Editing a nanobody against ribonuclease Sa

The target is the bacterial guanyl-specific ribonuclease Sa: MKVKFITRFFLFFATFLLSYNAFAFDSGALGVVSVNDLPREAQQTIAMIRQGGPFPYDKDGSVFGNYEKVLPQQKRGYYREYTVKTPRARNRGARRIITGGEKSKPREYYYTADHYRSFKRVME

The starting nanobody, numbered sequentially along its chain, is: QVQLQESGGGLVQPGGSLRLSCAASGFTFDDDWMSWVRQAPGEGREWVSSIDDDDGDTFYAKSVKGRFTIARDNVKNTLYLLMDSLKSDDTAVYYCAKFTFSSFKGSTSWGQGTQVTVSS

In silico complex, binder last:
């Protein structure tokens, strides 16, 4: 009974959704997600960030440049990336937490499941 | 309560090997991460290796990759660090650590540490 009309709904409202996508592409509005609704591994990553580790991936804590401007524009060094472990993946996978603010005391968290193509703002 | 007790440290010559053990009690091995962390004299703590108890994946710092092996024995409830090709730079107190989280909040439990000294 779930998701029966997702494809038909998408086709029926495609022009409206495309307008929203262009609007979101300008960084005007990101979707949101409750922290408790994130995948378990993403919640674990946030817990690791909050306590300062462990960070087993080489790129964890690296500056995220936001060059495609999917996130709100900020000074270089404002955003940092952390890997969300994908079970059974042979590599880092596509899932990340991005922090915004000071490295040791992030003010914002964003989640991507598609290798930085889209984000949701994490809300507590 | 989580309790962690390290052993197996000692004095060893460069190029030698040691096996560290961490006896663990007071928790269920479910989704927790177990780690080795070391602290050299006058230095901060440096992460060495981790194992994800859920799927057994292992991770290593660049400074030890290829020389150290983390392993876990679920029957003995014991975490190991097998250290080969030891160098003087590996001299440190080695701590066993358990990262536990509930939802998005986490805590770390630490052992007492075991001294490893690599000296000619």
């Amino acid at each position: 009974m779930k998701v029966k009309f997702i494809t038909r709904f998408f086709l029926f409202f495609a022009t409206f959704l495309l307008s929203y996508n262009a609007f979101a592409f300008d960084s005007g509005a990101l979707g949101v997600v409750s922290v408790n609704d994130l995948p378990r591994e993403a919640q674990q990553t946030i817990a690791m960030i909050r306590q300062g580790g462990p960070f087993p991936y080489d790129k964890d804590g690296s500056v995220f440049g936001n060059y495609e401007k999917v996130l709100p524009q900020q000074k270089r060094g404002y955003y940092r990336e952390y890997t969300v472990k994908t079970p059974r993946a042979r590599n880092r996978g596509a899932r990340r937490i991005i922090t915004g603010g000071e490295k040791s005391k992030p003010r914002e968290y964003y989640y991507t499941a598609d290798h930085y193509r889209s984000f949701k703002r994490v809300m507590e | 309560q989580v309790q962690l007790q390290e052993s197996g440290g000692g004095l060893v010559q460069p190029g030698g090997s040691l096996r560290l053990s961490c006896a663990a009690s007071g928790f269920t091995f479910d989704d927790d991460w177990m780690s080795w962390v070391r602290q050299a004299p006058g230095e901060g703590r440096e992460w060495v290796s981790s194992i994800d108890d859920d799927d057994g994946d292992t991770f290593y710092a660049k400074s030890v990759k290829g020389r150290f092996t983390i392993a876990r024995d679920n029957v003995k409830n014991t975490l190991y660090l097998l250290m080969d090709s030891l160098k003087s730079d590996d001299t440190a107190v080695y701590y066993c650590a358990k990262f536990t989280f509930s939802s998005f909040k986490g805590s770390t439990s630490w052992g007492q540490g075991t001294q490893v000294t690599v000296s000619s």

Every structure and effect on binding described here comes from computation, not experiment.

The first variant makes the binder edits Ser103Gly and Phe104Val in CDR3 and is expected to enhance affinity. Ser103 gives up a hydrogen bond to target Asn36. Phe104 lay across target Val35, Gln43, Ile46, Arg50 and Glu124, whereas valine settles on Gln43 and Ile46. Smaller side chains may fit this largely helical surface more easily. The variant becomes the reference on which further edits are made.

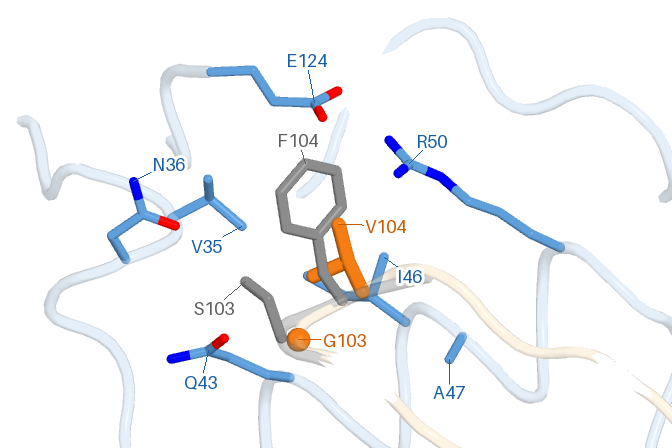
Phe104Val and Ser103Gly near target Asn36, Gln43 and Ile46, with old side chains gray, new ones orange and target residues blue. These views use one predicted model apiece and draw its polar contacts as dashes; only those that persist from model to model count as bonds in the text.

Asp54Gly in CDR2 with Phe99Ile in CDR3 is predicted to be advantageous. Glycine forfeits a salt bridge to target Arg40, but binder Asp55 forms one instead, and isoleucine preserves the nonpolar contact with target Pro54. Thinning a crowded run of aspartates might help, though the contacts offer no clear explanation. Both edits enter the reference.

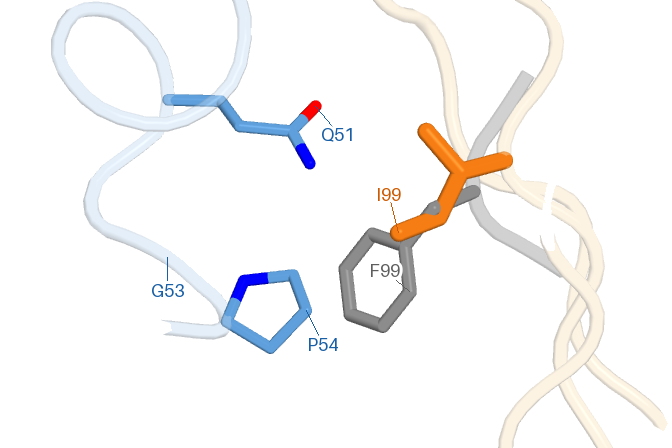
Phe99Ile beside target Gln51, Gly53 and Pro54.

Asp30Gly and Asp31Asn in CDR1 are predicted to be tolerated, with essentially no change in affinity. Position 30 has no lasting contact in either form, and Asn31 only grazes target Arg40 and Gln44, losing a backbone hydrogen bond to the latter. These charges appear dispensable. The reference is unchanged.

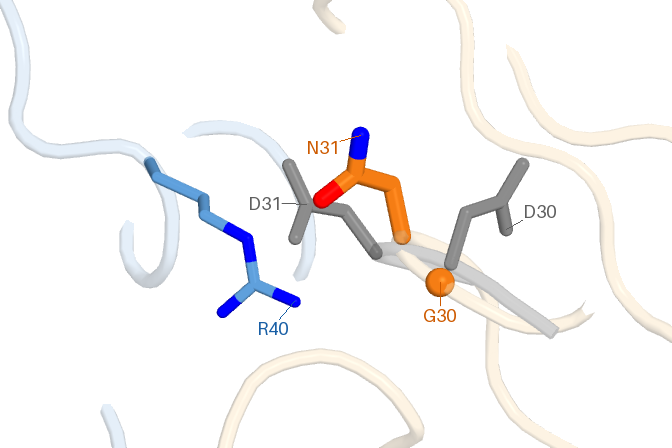
Asp31Asn and Asp30Gly with target Arg40.

Combining Asp52Gln with Phe101Ser is expected to reduce affinity sharply. Asp52 formed salt bridges with target Arg40 and Lys85, while Phe101 covered target Gln44, Ala47 and Met48. The variant cannot be placed reliably on the target. Loss of the charge, the ring or both could be responsible, and neither edit is kept.

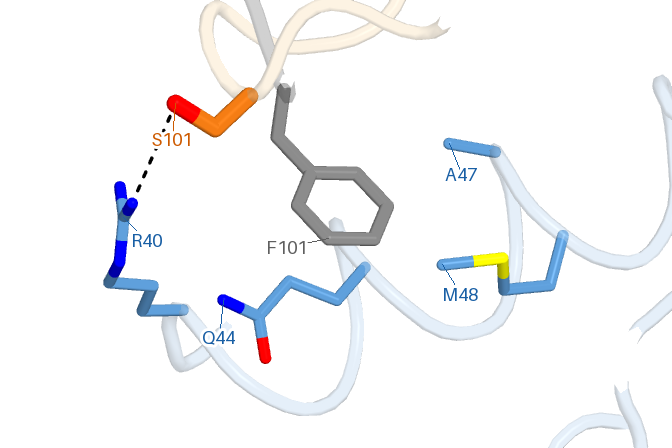
Phe101Ser with target Gln44, Ala47 and Met48.

Trp33Gln with Thr108Leu is predicted to be severely damaging and is discarded. The tryptophan spanned target Met48, Pro54, Pro56 and Lys85, but glutamine finds no stable partner, and salt bridges to target Arg40 also disappear. Position 108 skims target Gln51 either way. Losing the broad indole surface is a plausible cause, though the edits are not separated.

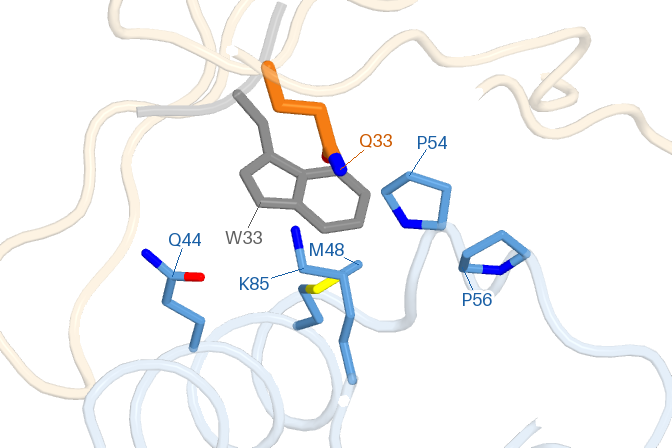
Trp33Gln with target Met48, Pro54, Pro56 and Lys85.

For Phe59Leu with Gly103Arg, a large reduction in affinity is expected. Phe59 rested against target Pro56, Tyr57 and Lys85, contacts that leucine fails to maintain, and Arg103 hardly reaches target Asn36. The whole binder shifts, perhaps because it lacks the ring or must accommodate the long arginine. The reference stands.

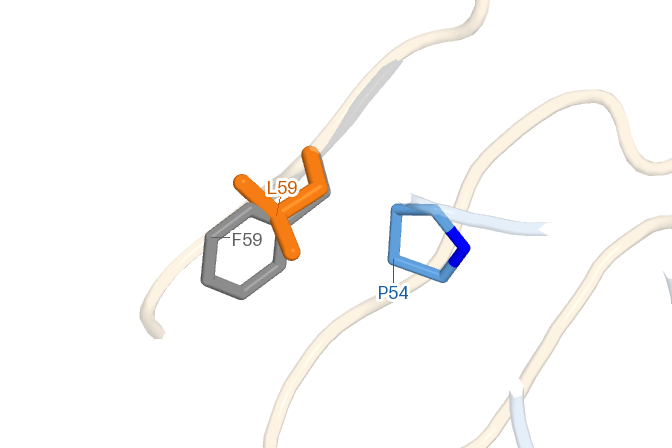
Phe59Leu near target Pro54, with the old binder laid onto the new pose.

The variant carrying Asp31Phe and Gly103Trp is predicted to be strongly damaging. Phe31 leans on target Arg40 but loses the backbone hydrogen bond to Gln44. Trp103 spreads over target Val35, Ile46, Arg50 and Glu124, while binder Val104 loses its hold on target Gln43 and Ile46. The added bulk seems to displace existing packing, and the edits are dropped.

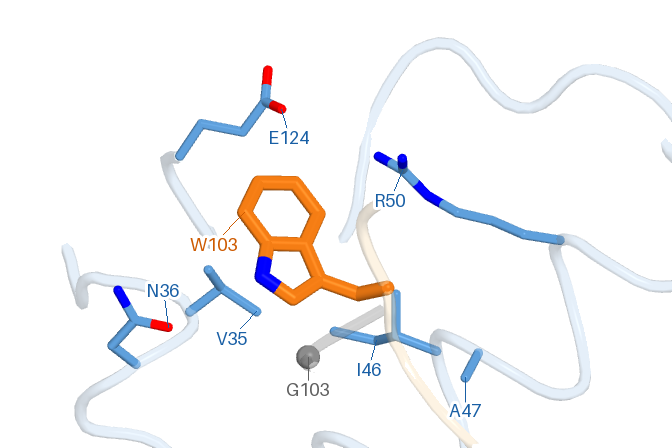
Gly103Trp with target Val35, Ile46, Arg50 and Glu124, with the old binder laid onto the new pose.

Ile99Tyr and Val104Asn together are expected to reduce affinity. Tyrosine still meets target Pro54, and asparagine retains the valine's contacts while adding hydrogen bonds to target Gln43 and Arg50. However, binder Trp33 and Trp47 both leave Pro54. The new bonds may not repay that loss and the cost of taking an amide out of water. Neither edit is retained.

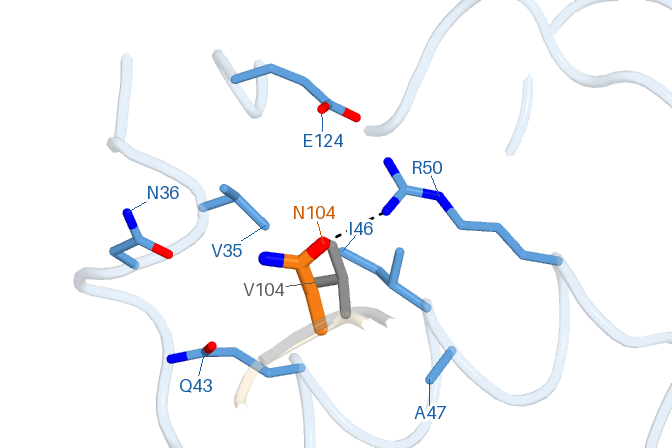
Val104Asn among target Val35, Gln43, Ile46 and Arg50.

Asp31Glu paired with Phe59Lys is predicted to be damaging, so the reference stays. Glu31 gains a salt bridge to target Arg40, but binder Asp52 loses its own. Lys59 remains on target Pro56 and Tyr57 yet parts from target Lys85, possibly because like charges repel.

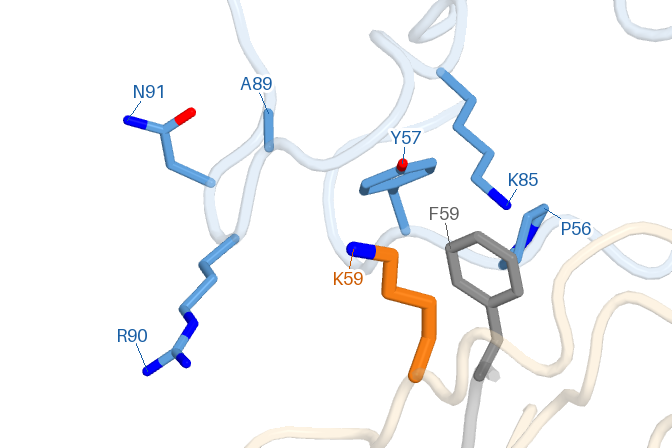
Phe59Lys with target Pro56, Tyr57 and Lys85.

With Gly106Asp and Thr108Leu, affinity is expected to fall steeply. Both original residues lightly brushed target Gln51, and the glycine also Ala47. No dependable binding arrangement emerges for the variant, and those faint contacts do not explain why. It is set aside.

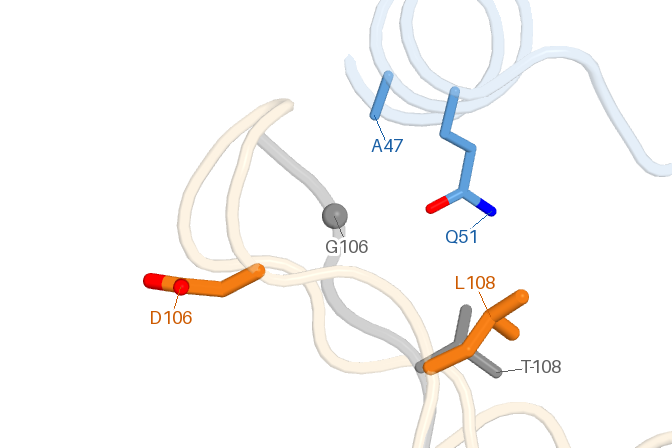
Gly106Asp and Thr108Leu near target Ala47 and Gln51, with the variant laid onto the earlier design's pose.

Asp57Ile with Phe101Gly is predicted to be highly damaging and is not adopted. Isoleucine cannot reproduce the aspartate's salt bridge to target Lys85 or its hydrogen bond to the backbone of target Arg88. Glycine removes the ring that lay on the target helix. Either loss might explain why the binder's placement becomes uncertain.

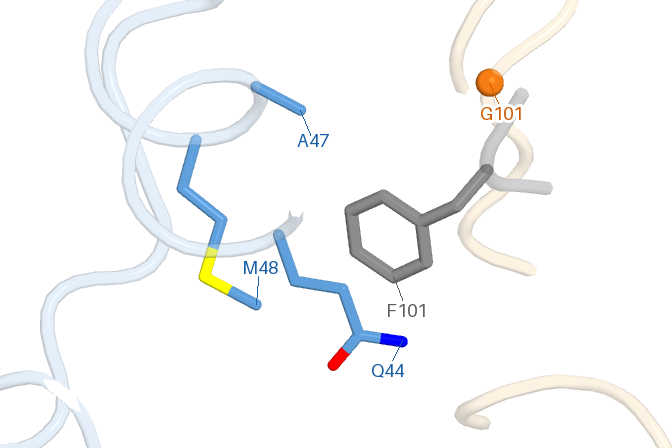
Phe101Gly near target Gln44, Ala47 and Met48, with the variant laid onto the earlier design's pose.

The CDR2 edits Ser50Asp and Asp52Leu are expected to reduce affinity greatly. Leu52 still touches target Lys85 but cannot form salt bridges with it or with Arg40. Asp50 sits against target Pro54, which offers no countercharge. Although binder Asp53 picks up Arg40, the position of the negative charge appears to matter. The reference is kept.

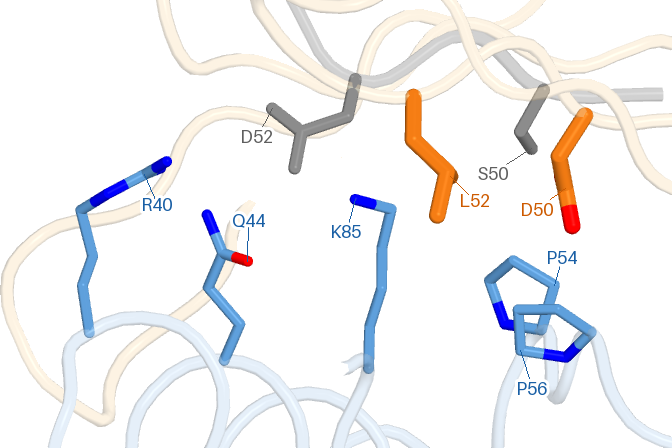
Asp52Leu and Ser50Asp with target Arg40, Pro54 and Lys85.

Phe101Thr together with Val104Asn is predicted to be very damaging and goes no further. The original side chains formed a nonpolar cover over target Val35 and the helix from Gln43 to Met48. Their more polar replacements yield no trustworthy complex, suggesting that at least part of this cover is needed.

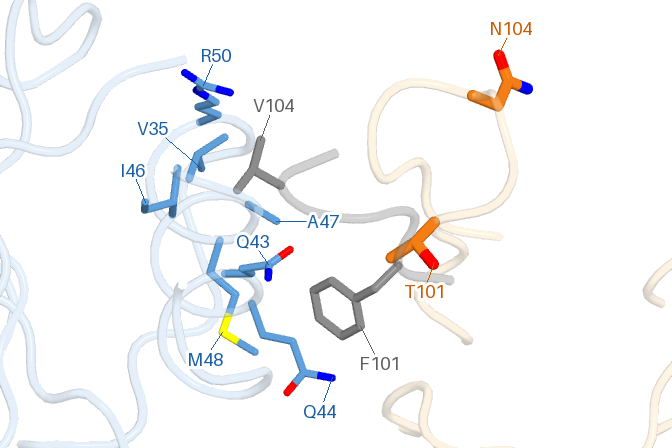
Phe101Thr and Val104Asn near target Gln43, Ile46 and Ala47, with the variant laid onto the earlier design's pose.

Pairing Ile99Trp with Val104Asn is expected to reduce affinity by a wide margin. Trp99 reaches beyond target Pro54 to Ala47, Met48, Gln51 and Gly53, and Asn104 hydrogen bonds to target Asn36, Gln43 and Arg50. Meanwhile binder Trp33 leaves Pro54, and binder Asp52 loses its bridge to target Arg40. As with tyrosine, a large ring at position 99 may gain its place at its neighbors' expense. The reference is unchanged.

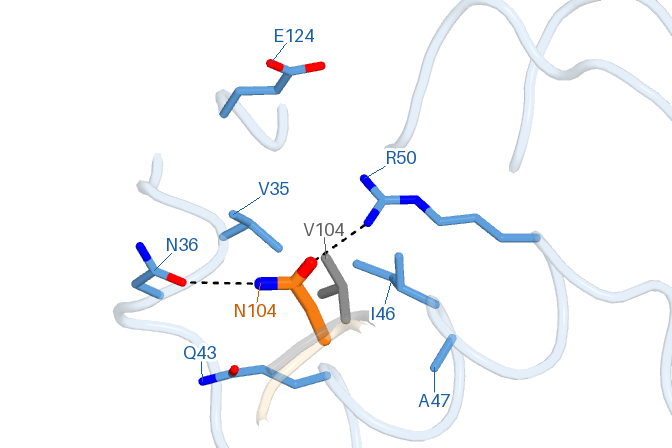
Val104Asn with target Asn36, Gln43 and Arg50.

Asp31Asn with Lys105Ser is predicted to be tolerated, leaving affinity about level. Asn31 keeps the backbone hydrogen bond to target Gln44 and rests on Arg40. Position 105 makes only glancing contact with target Ala47 in either form, which may explain its indifference. The edits are not carried forward.

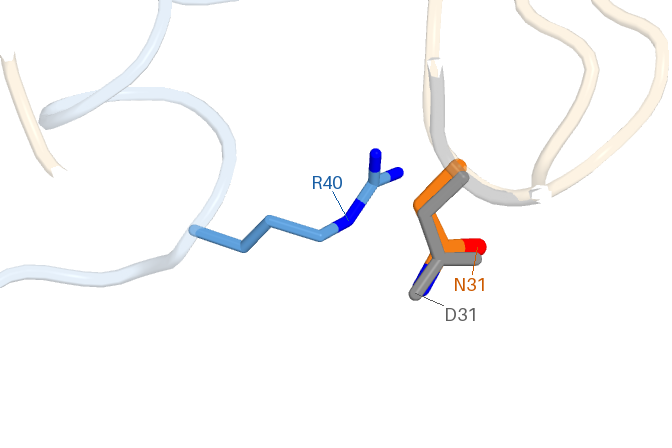
Asp31Asn beside target Arg40.

Asp31Asn with Gly106Tyr is expected to enhance affinity. The backbone hydrogen bond of position 31 moves from target Gln44 to Arg40. Where glycine scarcely met the target, tyrosine lies against Ala47, Met48 and Gln51, with a backbone hydrogen bond to Gln51 and a hydrogen bond to the backbone of target Gly53. Since Asp31Asn appeared in neutral variants earlier, the ring filling unused space is the likelier explanation, although it is not tested alone. This variant becomes the reference.

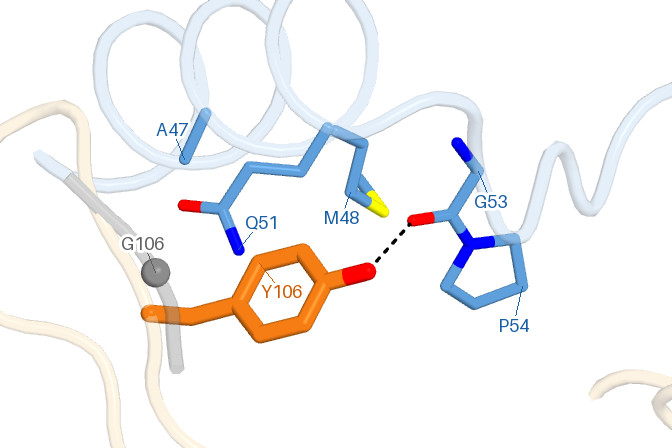
Gly106Tyr with target Ala47, Met48, Gln51 and Gly53.

Phe101Gln combined with Val104His is predicted to be severely damaging. Phe101 lay on target Gln44 and Ala47, and Val104 on target Gln43 and Ile46. With polar groups at both positions the binder has no reliable placement, again suggesting that this helix prefers nonpolar partners. The reference stands.

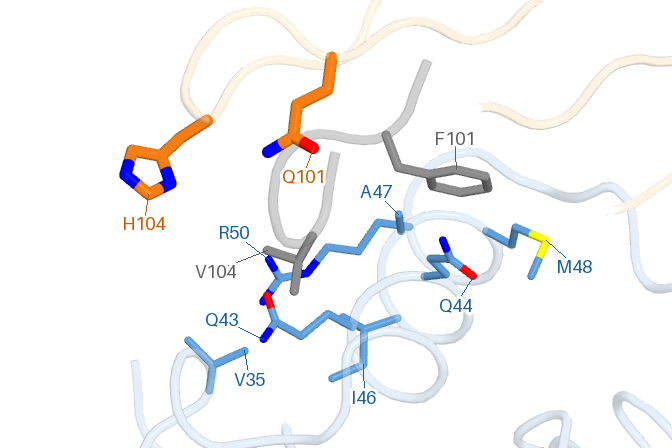
Val104His and Phe101Gln near target Gln43, Gln44, Ile46 and Ala47, with the variant laid onto the earlier design's pose.

The best design carries Asp31Asn, Asp54Gly, Phe99Ile, Ser103Gly, Phe104Val and Gly106Tyr. Its interface is modelled with confidence, and its predicted affinity is far above that of the start. Its sequence is: QVQLQESGGGLVQPGGSLRLSCAASGFTFDNDWMSWVRQAPGEGREWVSSIDDGDGDTFYAKSVKGRFTIARDNVKNTLYLLMDSLKSDDTAVYYCAKITFSGVKYSTSWGQGTQVTVSS

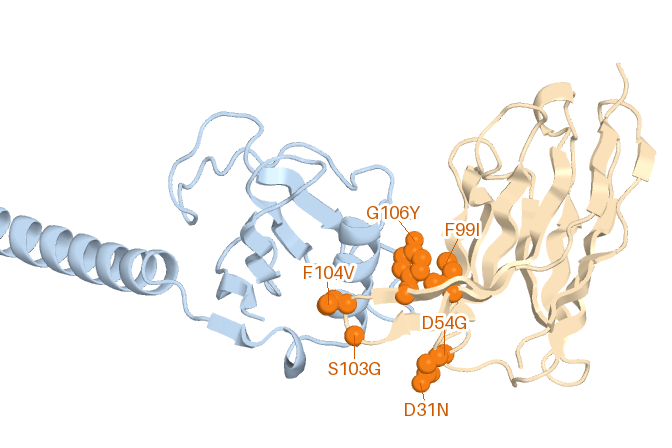
The final complex, with the target pale blue, the binder pale orange and side chains that differ from the start as orange spheres.

The predictions favor a binder that serves three neighboring parts of this target. The helix from Gln43 to Gln51 suits nonpolar and aromatic CDR3 side chains, namely Phe101, a compact Val104 and Tyr106, with glycine at binder position 103. The target loop holding Pro54, Pro56 and Tyr57 suits the rings of binder Trp33, Trp47 and Phe59, alongside a modestly sized Ile99. Target Arg40 and Lys85 call for negative charge, supplied by binder Asp52, with Asp55 and Asp57 also engaging Lys85 and Arg88.

Because the edits come in pairs, these assignments are inferences. Binder positions 30 and 105 appear forgiving, and position 31 accepts asparagine. The predictions disfavor variants that remove the rings at 33, 59 or 101, neutralize 52 or 57, make 104 polar, add bulk at 99 or 103, or put leucine at 108. Extra contacts are no guarantee of higher predicted affinity, particularly when established packing and salt bridges are lost in exchange.